# Side-chain replacements in a minibinder against a DUF3788 family protein

The target was a DUF3788 family protein from Myxococcota.

Target sequence: MNAEHPDAVWREAFTQLRATLGQEGWTVYRSRNGVKARWRWLSVGLKHKPTRDGAPPWRARLRDGFPRYLVTETRADEPLAALGPVIEEARDVARFCDGRLGLVANPSKSWLGHRVWQAVRPVKRRK

Starting binder sequence: SLQRQIRLVVYLFQIAAIGLEMNVPVDRVVNHLLDLAAEVPGSEELMKKIEEIKNDDSLSDQEKLKQLLEVVAEFKKSFYKKIQQ

All structures, and all gains, losses and ties in binding, were computed rather than measured.

1. His32→Gln, in binder helix 2, was annotated as enhancing predicted affinity. Histidine had rested against target Arg100 and hydrogen-bonded to its backbone. Glutamine also lay against Arg100 and hydrogen-bonded to it, while binder Met22 and Val24 gained contact with target Arg40 and Leu101, respectively. The flexible amide may have fitted this site more easily than the ring. This mutant became the incumbent, the design to beat.

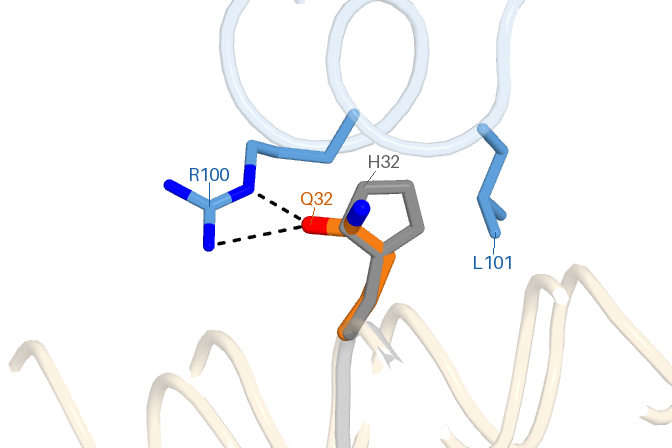
His32→Gln beside target Arg100 and Leu101, with the old side chain gray, the new one orange and target residues blue. Here and below, any dashes link polar atoms that lie close in one sampled model; the text goes by what most predictions agree on, which may be fewer bonds.

2. Glu70→Lys with Tyr80→Phe, both in binder helix 4, was likely a wash. Neither residue at position 70 held a lasting contact with the target. Phenylalanine stayed against target Tyr69 but, lacking a hydroxyl, lost the hydrogen bond to the backbone of target Leu70. Binder Gln14 gained a hydrogen bond to target Asp64. The incumbent stood.

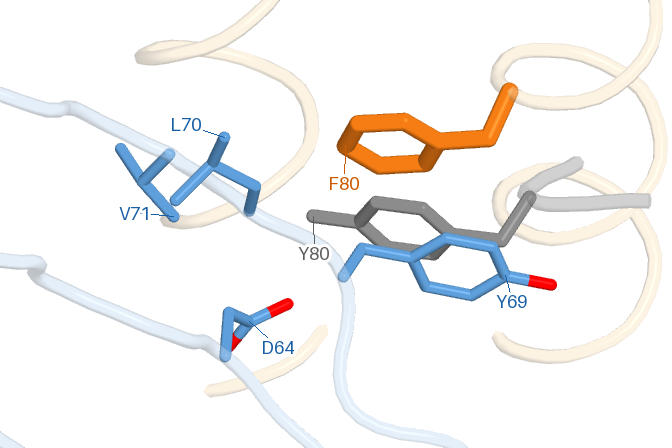
Tyr80→Phe with target Asp64, Tyr69, Leu70 and Val71.

3. Under Tyr80→Phe alone, predicted binding was essentially unaffected. The ring again met target Tyr69 without bonding to Leu70. Binder Gln14 again reached target Asp64, and binder Met22 left target Arg40. The hydroxyl thus appeared dispensable, but removing it gave no reason to change the incumbent.

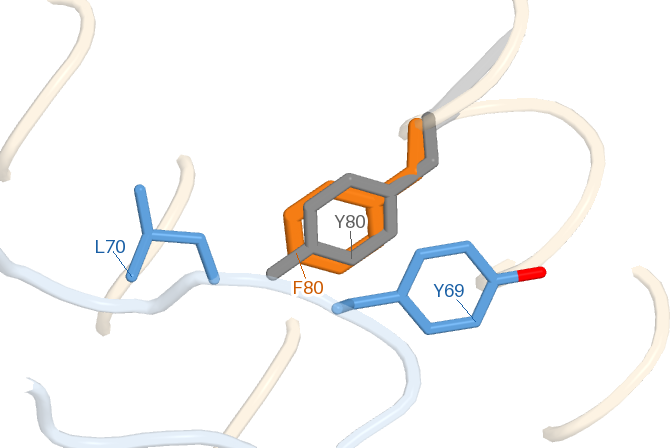
Tyr80→Phe near target Tyr69 and Leu70, with the old binder laid onto the new pose.

4. Gln14→Leu with Tyr80→Ile amounted to a neutral change in the model. Gln14, in binder helix 1, had hydrogen-bonded to the backbone of target Trp41 and lain against Trp41, Leu42 and Cys97. Leucine, unable to make that bond, met target Trp39, Arg40 and Cys97, while Ile80 met Pro67 and Tyr69. The pose shifted, drawing binder Ile6 and Val10 off target Val71 and bringing binder Phe13 to target Phe66. New contacts may have offset those lost. Neither replacement was kept.

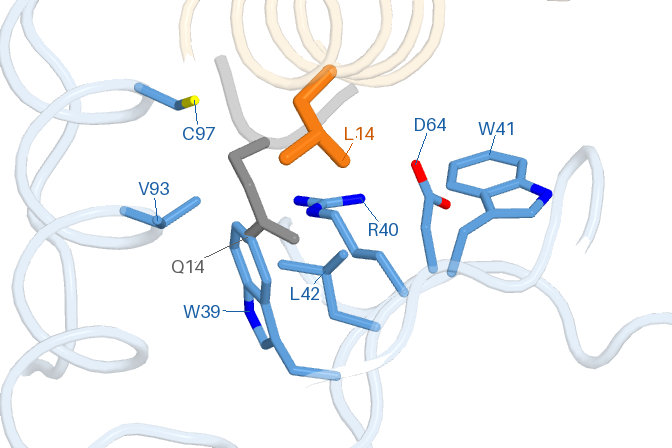
Gln14→Leu among target Trp39, Arg40, Trp41, Leu42 and Cys97.

5. Leu20→Asn, in binder helix 1, was predicted to be affinity-neutral. Neither side chain engaged the target consistently in these models, which probably explained why a polar residue could stand in for a hydrophobic one. Leucine was retained.

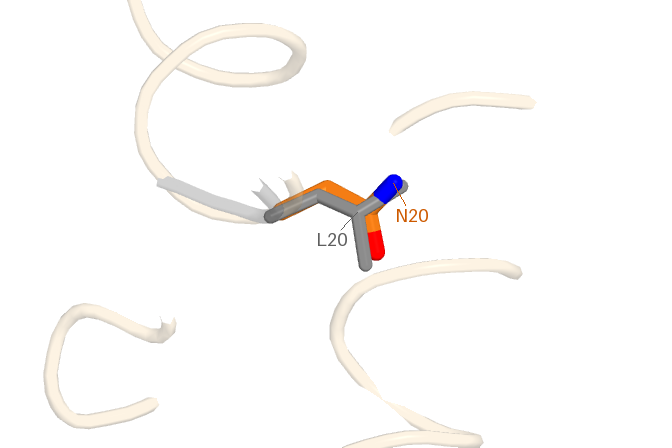
Leu20→Asn, with the old binder laid onto the new pose and no target residue close enough to draw.

6. Val24→Leu with Arg28→Lys was likely an improvement. Binder position 24, in a loop, and position 28, in helix 2, both stayed against target Leu101. Arginine had hydrogen-bonded to the backbones of target Arg100 and Leu101, and lysine kept only the latter bond. Binder Gln14 gained its bond to target Asp64, while binder Ile18 and Met22 lost target Trp39 and Arg40, respectively. The larger leucine may have covered Leu101 better, but the contacts did not clearly explain the gain. Both replacements entered the incumbent.

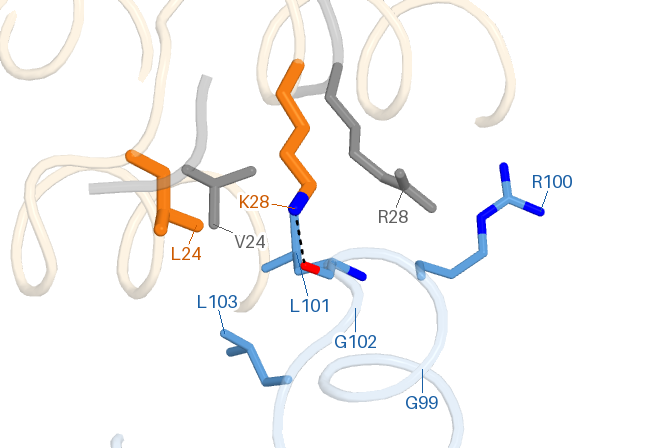
Val24→Leu and Arg28→Lys along the target stretch from Gly99 to Leu103.

7. Under Ala17→Val with Asp35→Ile, modelled binding was far worse. Position 17, in binder helix 1, still lay against target Trp41 and Val116, and position 35, in helix 2, still only grazed target Arg100. Binder Leu36 lost Arg100 and Tyr80 lost its backbone bond, although Glu21 gained a salt bridge to target Arg40. Branched valine may have crowded a space suited to alanine, but its effect was not separated from that of Ile35. The pair was discarded.

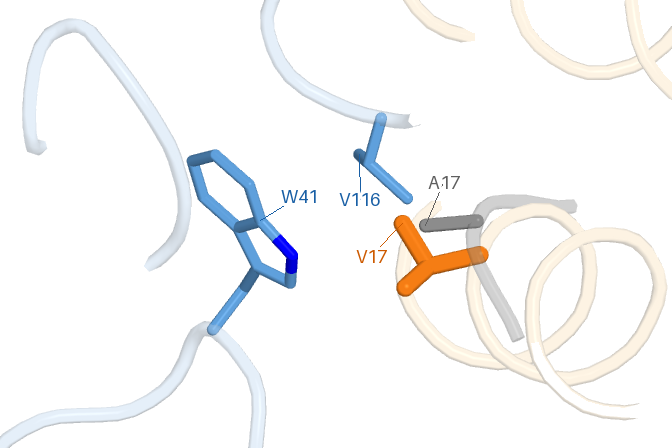
Ala17→Val against target Trp41 and Val116.

8. Gln14→Leu with Gly42→Asp came out as a predicted setback. Leucine touched target Trp39, Leu42 and Cys97 but gave up the hydrogen bonds to Trp41 and Asp64. Binder position 42, in a loop, stayed clear of the interface. The lost bonds were a plausible cause, yet Leu14 had been tolerated in mutant 4, with a shifted pose, and losing a flexible glycine could also have strained the binder. The incumbent remained.

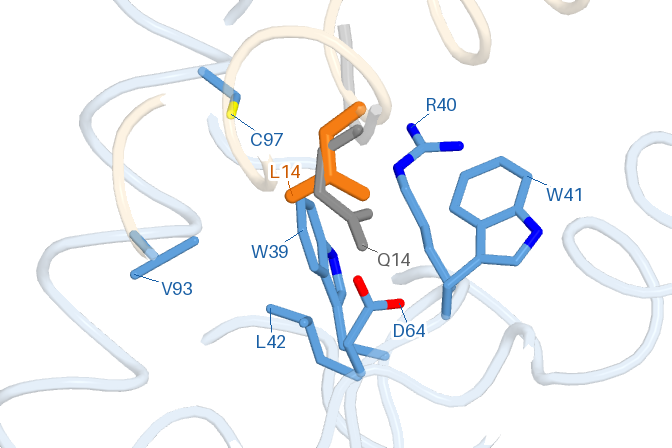
Gln14→Leu with target Trp39, Trp41, Leu42, Asp64 and Cys97.

9. Arg7→Ile with Gln14→Phe, both in binder helix 1, was annotated as sharply reducing predicted affinity. Arg7 had formed a salt bridge with target Glu89 and lain against Val93 in the same target helix. The mutant could not be placed reliably on the target, so its contacts were unknown. Neither new side chain could supply the polar bonds of its predecessor, and either might have been responsible. Both were rejected.

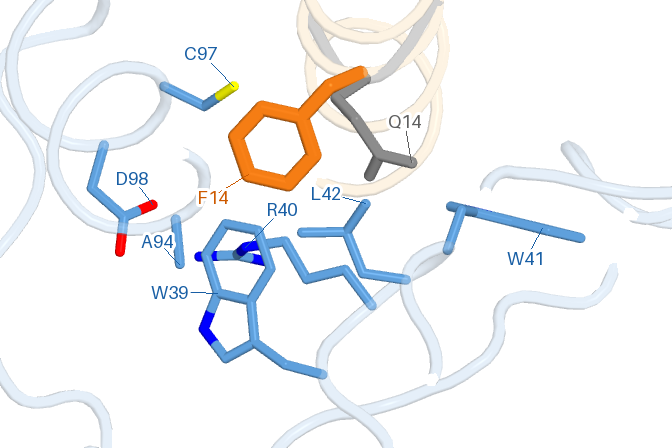
Gln14→Phe near target Trp39, Trp41, Leu42 and Cys97, with the mutant laid onto the earlier design's pose.

10. Lys66→Asn, in binder helix 4, likely made no difference. Lysine had only brushed target Ala119, and the shorter asparagine made no persistent contact. So marginal a position apparently had little to lose. The incumbent kept lysine.

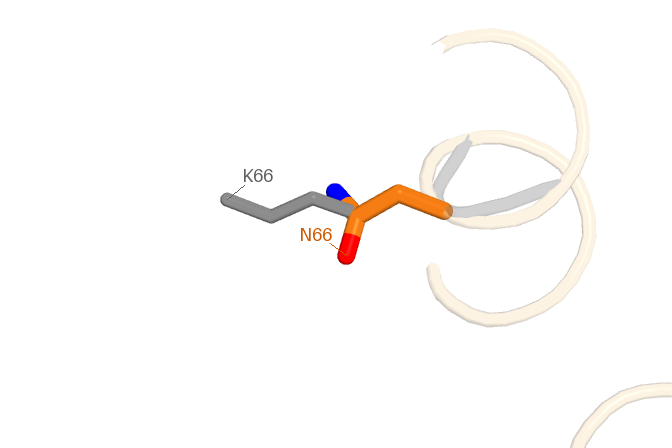
Lys66→Asn, with the old binder laid onto the new pose and no target residue within drawing range.

11. Under Gln14→Trp with Leu20→Ile, predicted binding was much poorer. Tryptophan spread across target Trp39 to Leu42 and reached Val93, Ala94 and Cys97, but made neither of glutamine's hydrogen bonds. In this incumbent, Leu20 lay against target Arg115 and Val116 and bonded to Arg115 through its backbone, whereas isoleucine only skimmed Arg115 and Ala119. Binder Arg7, Phe13 and Ile18 also lost contacts, suggesting that the bulky ring may have displaced helix 1. The pair was dropped.

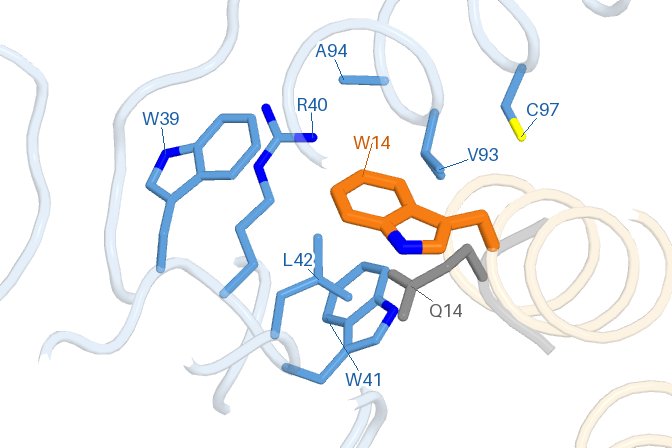
Gln14→Trp among target Trp39, Arg40, Trp41, Leu42, Val93, Ala94 and Cys97.

12. Leu20→Pro with Tyr80→Phe was, in sum, a computed setback. Proline lost leucine's hold on target Arg115 and Val116, and binder Met22 left target Leu103. Phe80 kept Tyr69 without the Leu70 bond, a change that had been neutral in an earlier background. Suspicion therefore fell on proline, which lacks a backbone NH and can distort a helix. The incumbent was unchanged.

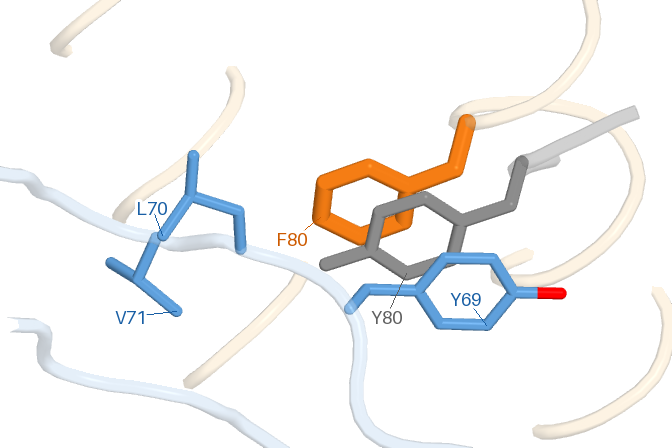
Tyr80→Phe beside target Tyr69, Leu70 and Val71.

13. Tyr11→Ala with Gln32→Ser was predicted to be strongly affinity-reducing. Tyr11, in binder helix 1, had covered Val93, Phe96 and Cys97 on a target helix, whereas alanine reached only Phe96. Serine hydrogen-bonded to the backbone of target Arg100 but no longer nestled against that residue. Both truncations probably left surface uncovered, although their shares of the loss were unresolved. Neither was adopted.

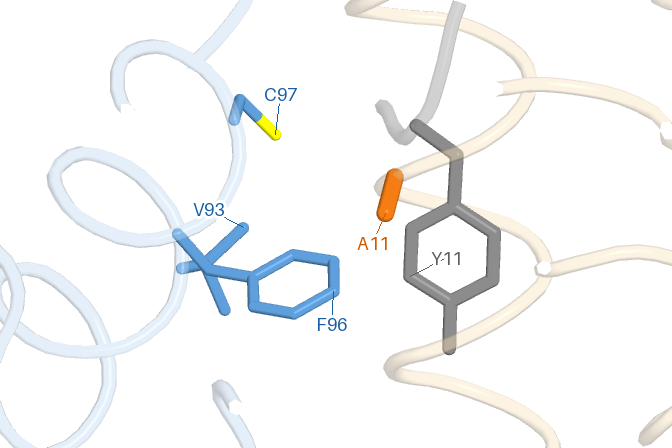
Tyr11→Ala opposite target Val93, Phe96 and Cys97.

14. Arg7→Gln was likely a major setback. The shorter, uncharged glutamine lost both the salt bridge to target Glu89 and the contact with Val93, and binder Gln14 lost its bond to target Asp64. A new salt bridge between binder Glu21 and target Arg40 did not compensate. This single replacement implied that position 7 needed arginine's charge, its reach or both, consistent with mutant 9. Arginine stayed.

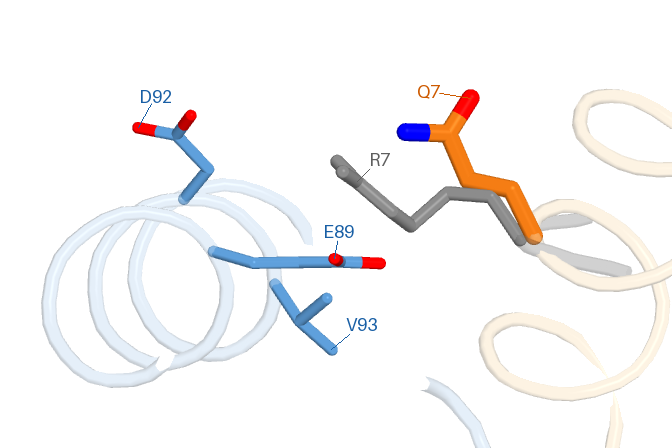
Arg7→Gln facing target Glu89, Asp92 and Val93.

15. Under Leu20→Ser with Tyr80→Met, binding was expected to be worse. Serine lost the contacts with target Arg115 and Val116, and methionine kept Tyr69 but not the Leu70 bond. Binder Ile6 and Leu69 also parted from target Val71 and Val120, respectively. Because polar Asn20 had been tolerated earlier, when position 20 was disengaged, the loss could not simply be assigned to serine. The incumbent held.

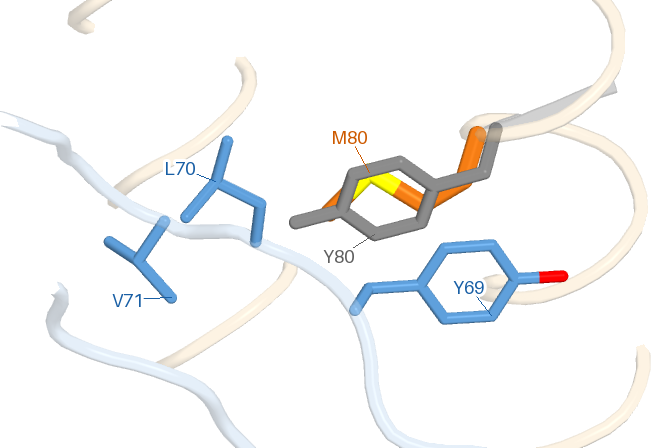
Tyr80→Met with target Tyr69, Leu70 and Val71.

16. Gln3→Tyr with Tyr80→Phe proved a setback in the calculations. Gln3, near the start of binder helix 1, had lightly touched target Val71, Thr72 and Glu89. Tyrosine leaned on Glu89 and hydrogen-bonded to it, while binder Arg7 lost its close packing there. Phe80 again kept only target Tyr69. Since that replacement had earlier been neutral, Tyr3 may have interfered with the more valuable arginine. The mutant was set aside.

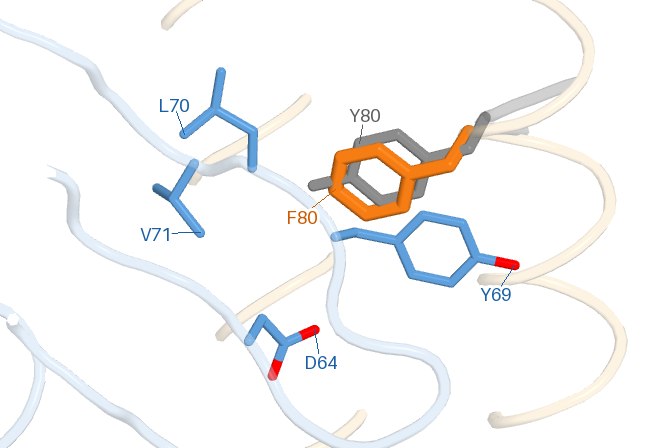
Tyr80→Phe near target Asp64, Tyr69, Leu70 and Val71.

17. Glu21→Asp with Lys76→Arg was annotated as enhancing predicted affinity. Glu21, in binder helix 1, had touched target Trp111, whereas aspartate met Trp41 and bonded through its backbone to Arg115. In helix 4, Arg76 preserved lysine's salt bridge to target Asp64, its bond to that residue's backbone and its contact with Tyr69. It added contact with Gly65 and a hydrogen bond to the Pro67 backbone, as suits arginine's broad, donor-rich tip. Binder Tyr80 lost its Leu70 bond. Either replacement could have driven the gain, and both were kept.

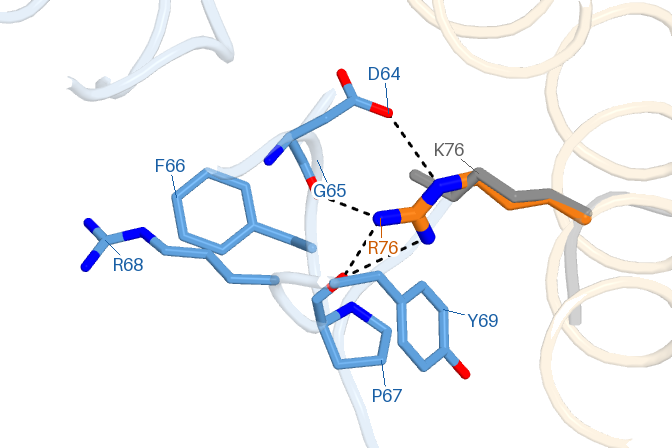
Lys76→Arg along the target stretch from Asp64 to Tyr69.

Mutant 17 was the best design overall, carrying Glu21→Asp, Val24→Leu, Arg28→Lys, His32→Gln and Lys76→Arg. It was predicted to bind far better than the starting design, with a confidently modelled interface.

Final binder sequence: SLQRQIRLVVYLFQIAAIGLDMNLPVDKVVNQLLDLAAEVPGSEELMKKIEEIKNDDSLSDQEKLKQLLEVVAEFRKSFYKKIQQ

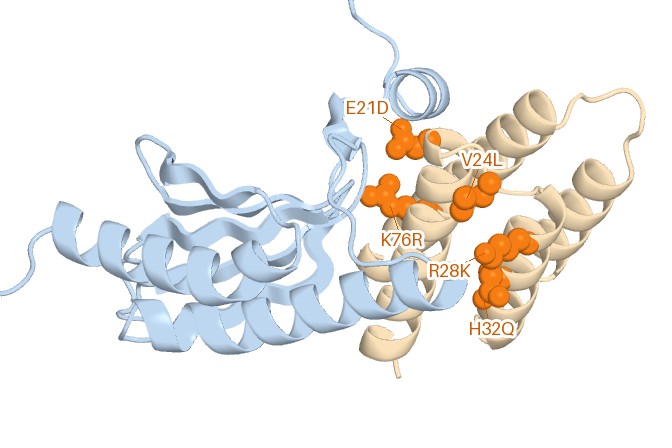
The whole final complex, with the target pale blue, the binder pale orange and side chains that differ from the start as orange spheres.

The predictions favored an interface carried by binder helix 1. The clearest preference was for long, positive Arg7 opposite target Glu89. Evidence from paired replacements also supported a large aromatic at position 11 over target Val93, Phe96 and Cys97, a hydrogen-bonding glutamine at 14 between target Trp41 and Asp64, small alanine at 17, and leucine at 20 beside target Arg115 and Val116. Binder Ile6, Val10, Phe13, Ile15 and Ile18 supplied hydrophobic contacts but were never varied.

Around this core, the models favored Gln32 against target Arg100, Leu24 together with Lys28 at target Leu101, and Asp21 near target Trp41 together with Arg76 at target Asp64. Binder positions 66 and 70 and the Tyr80 hydroxyl seemed to matter little. The predictions argued against removing Arg7 and, less directly, against aromatic bulk at binder positions 3 and 14, branching at 17, proline at 20 and truncation at 11 and 32. Added contacts did not reliably improve predicted binding when they came at the expense of established polar ones.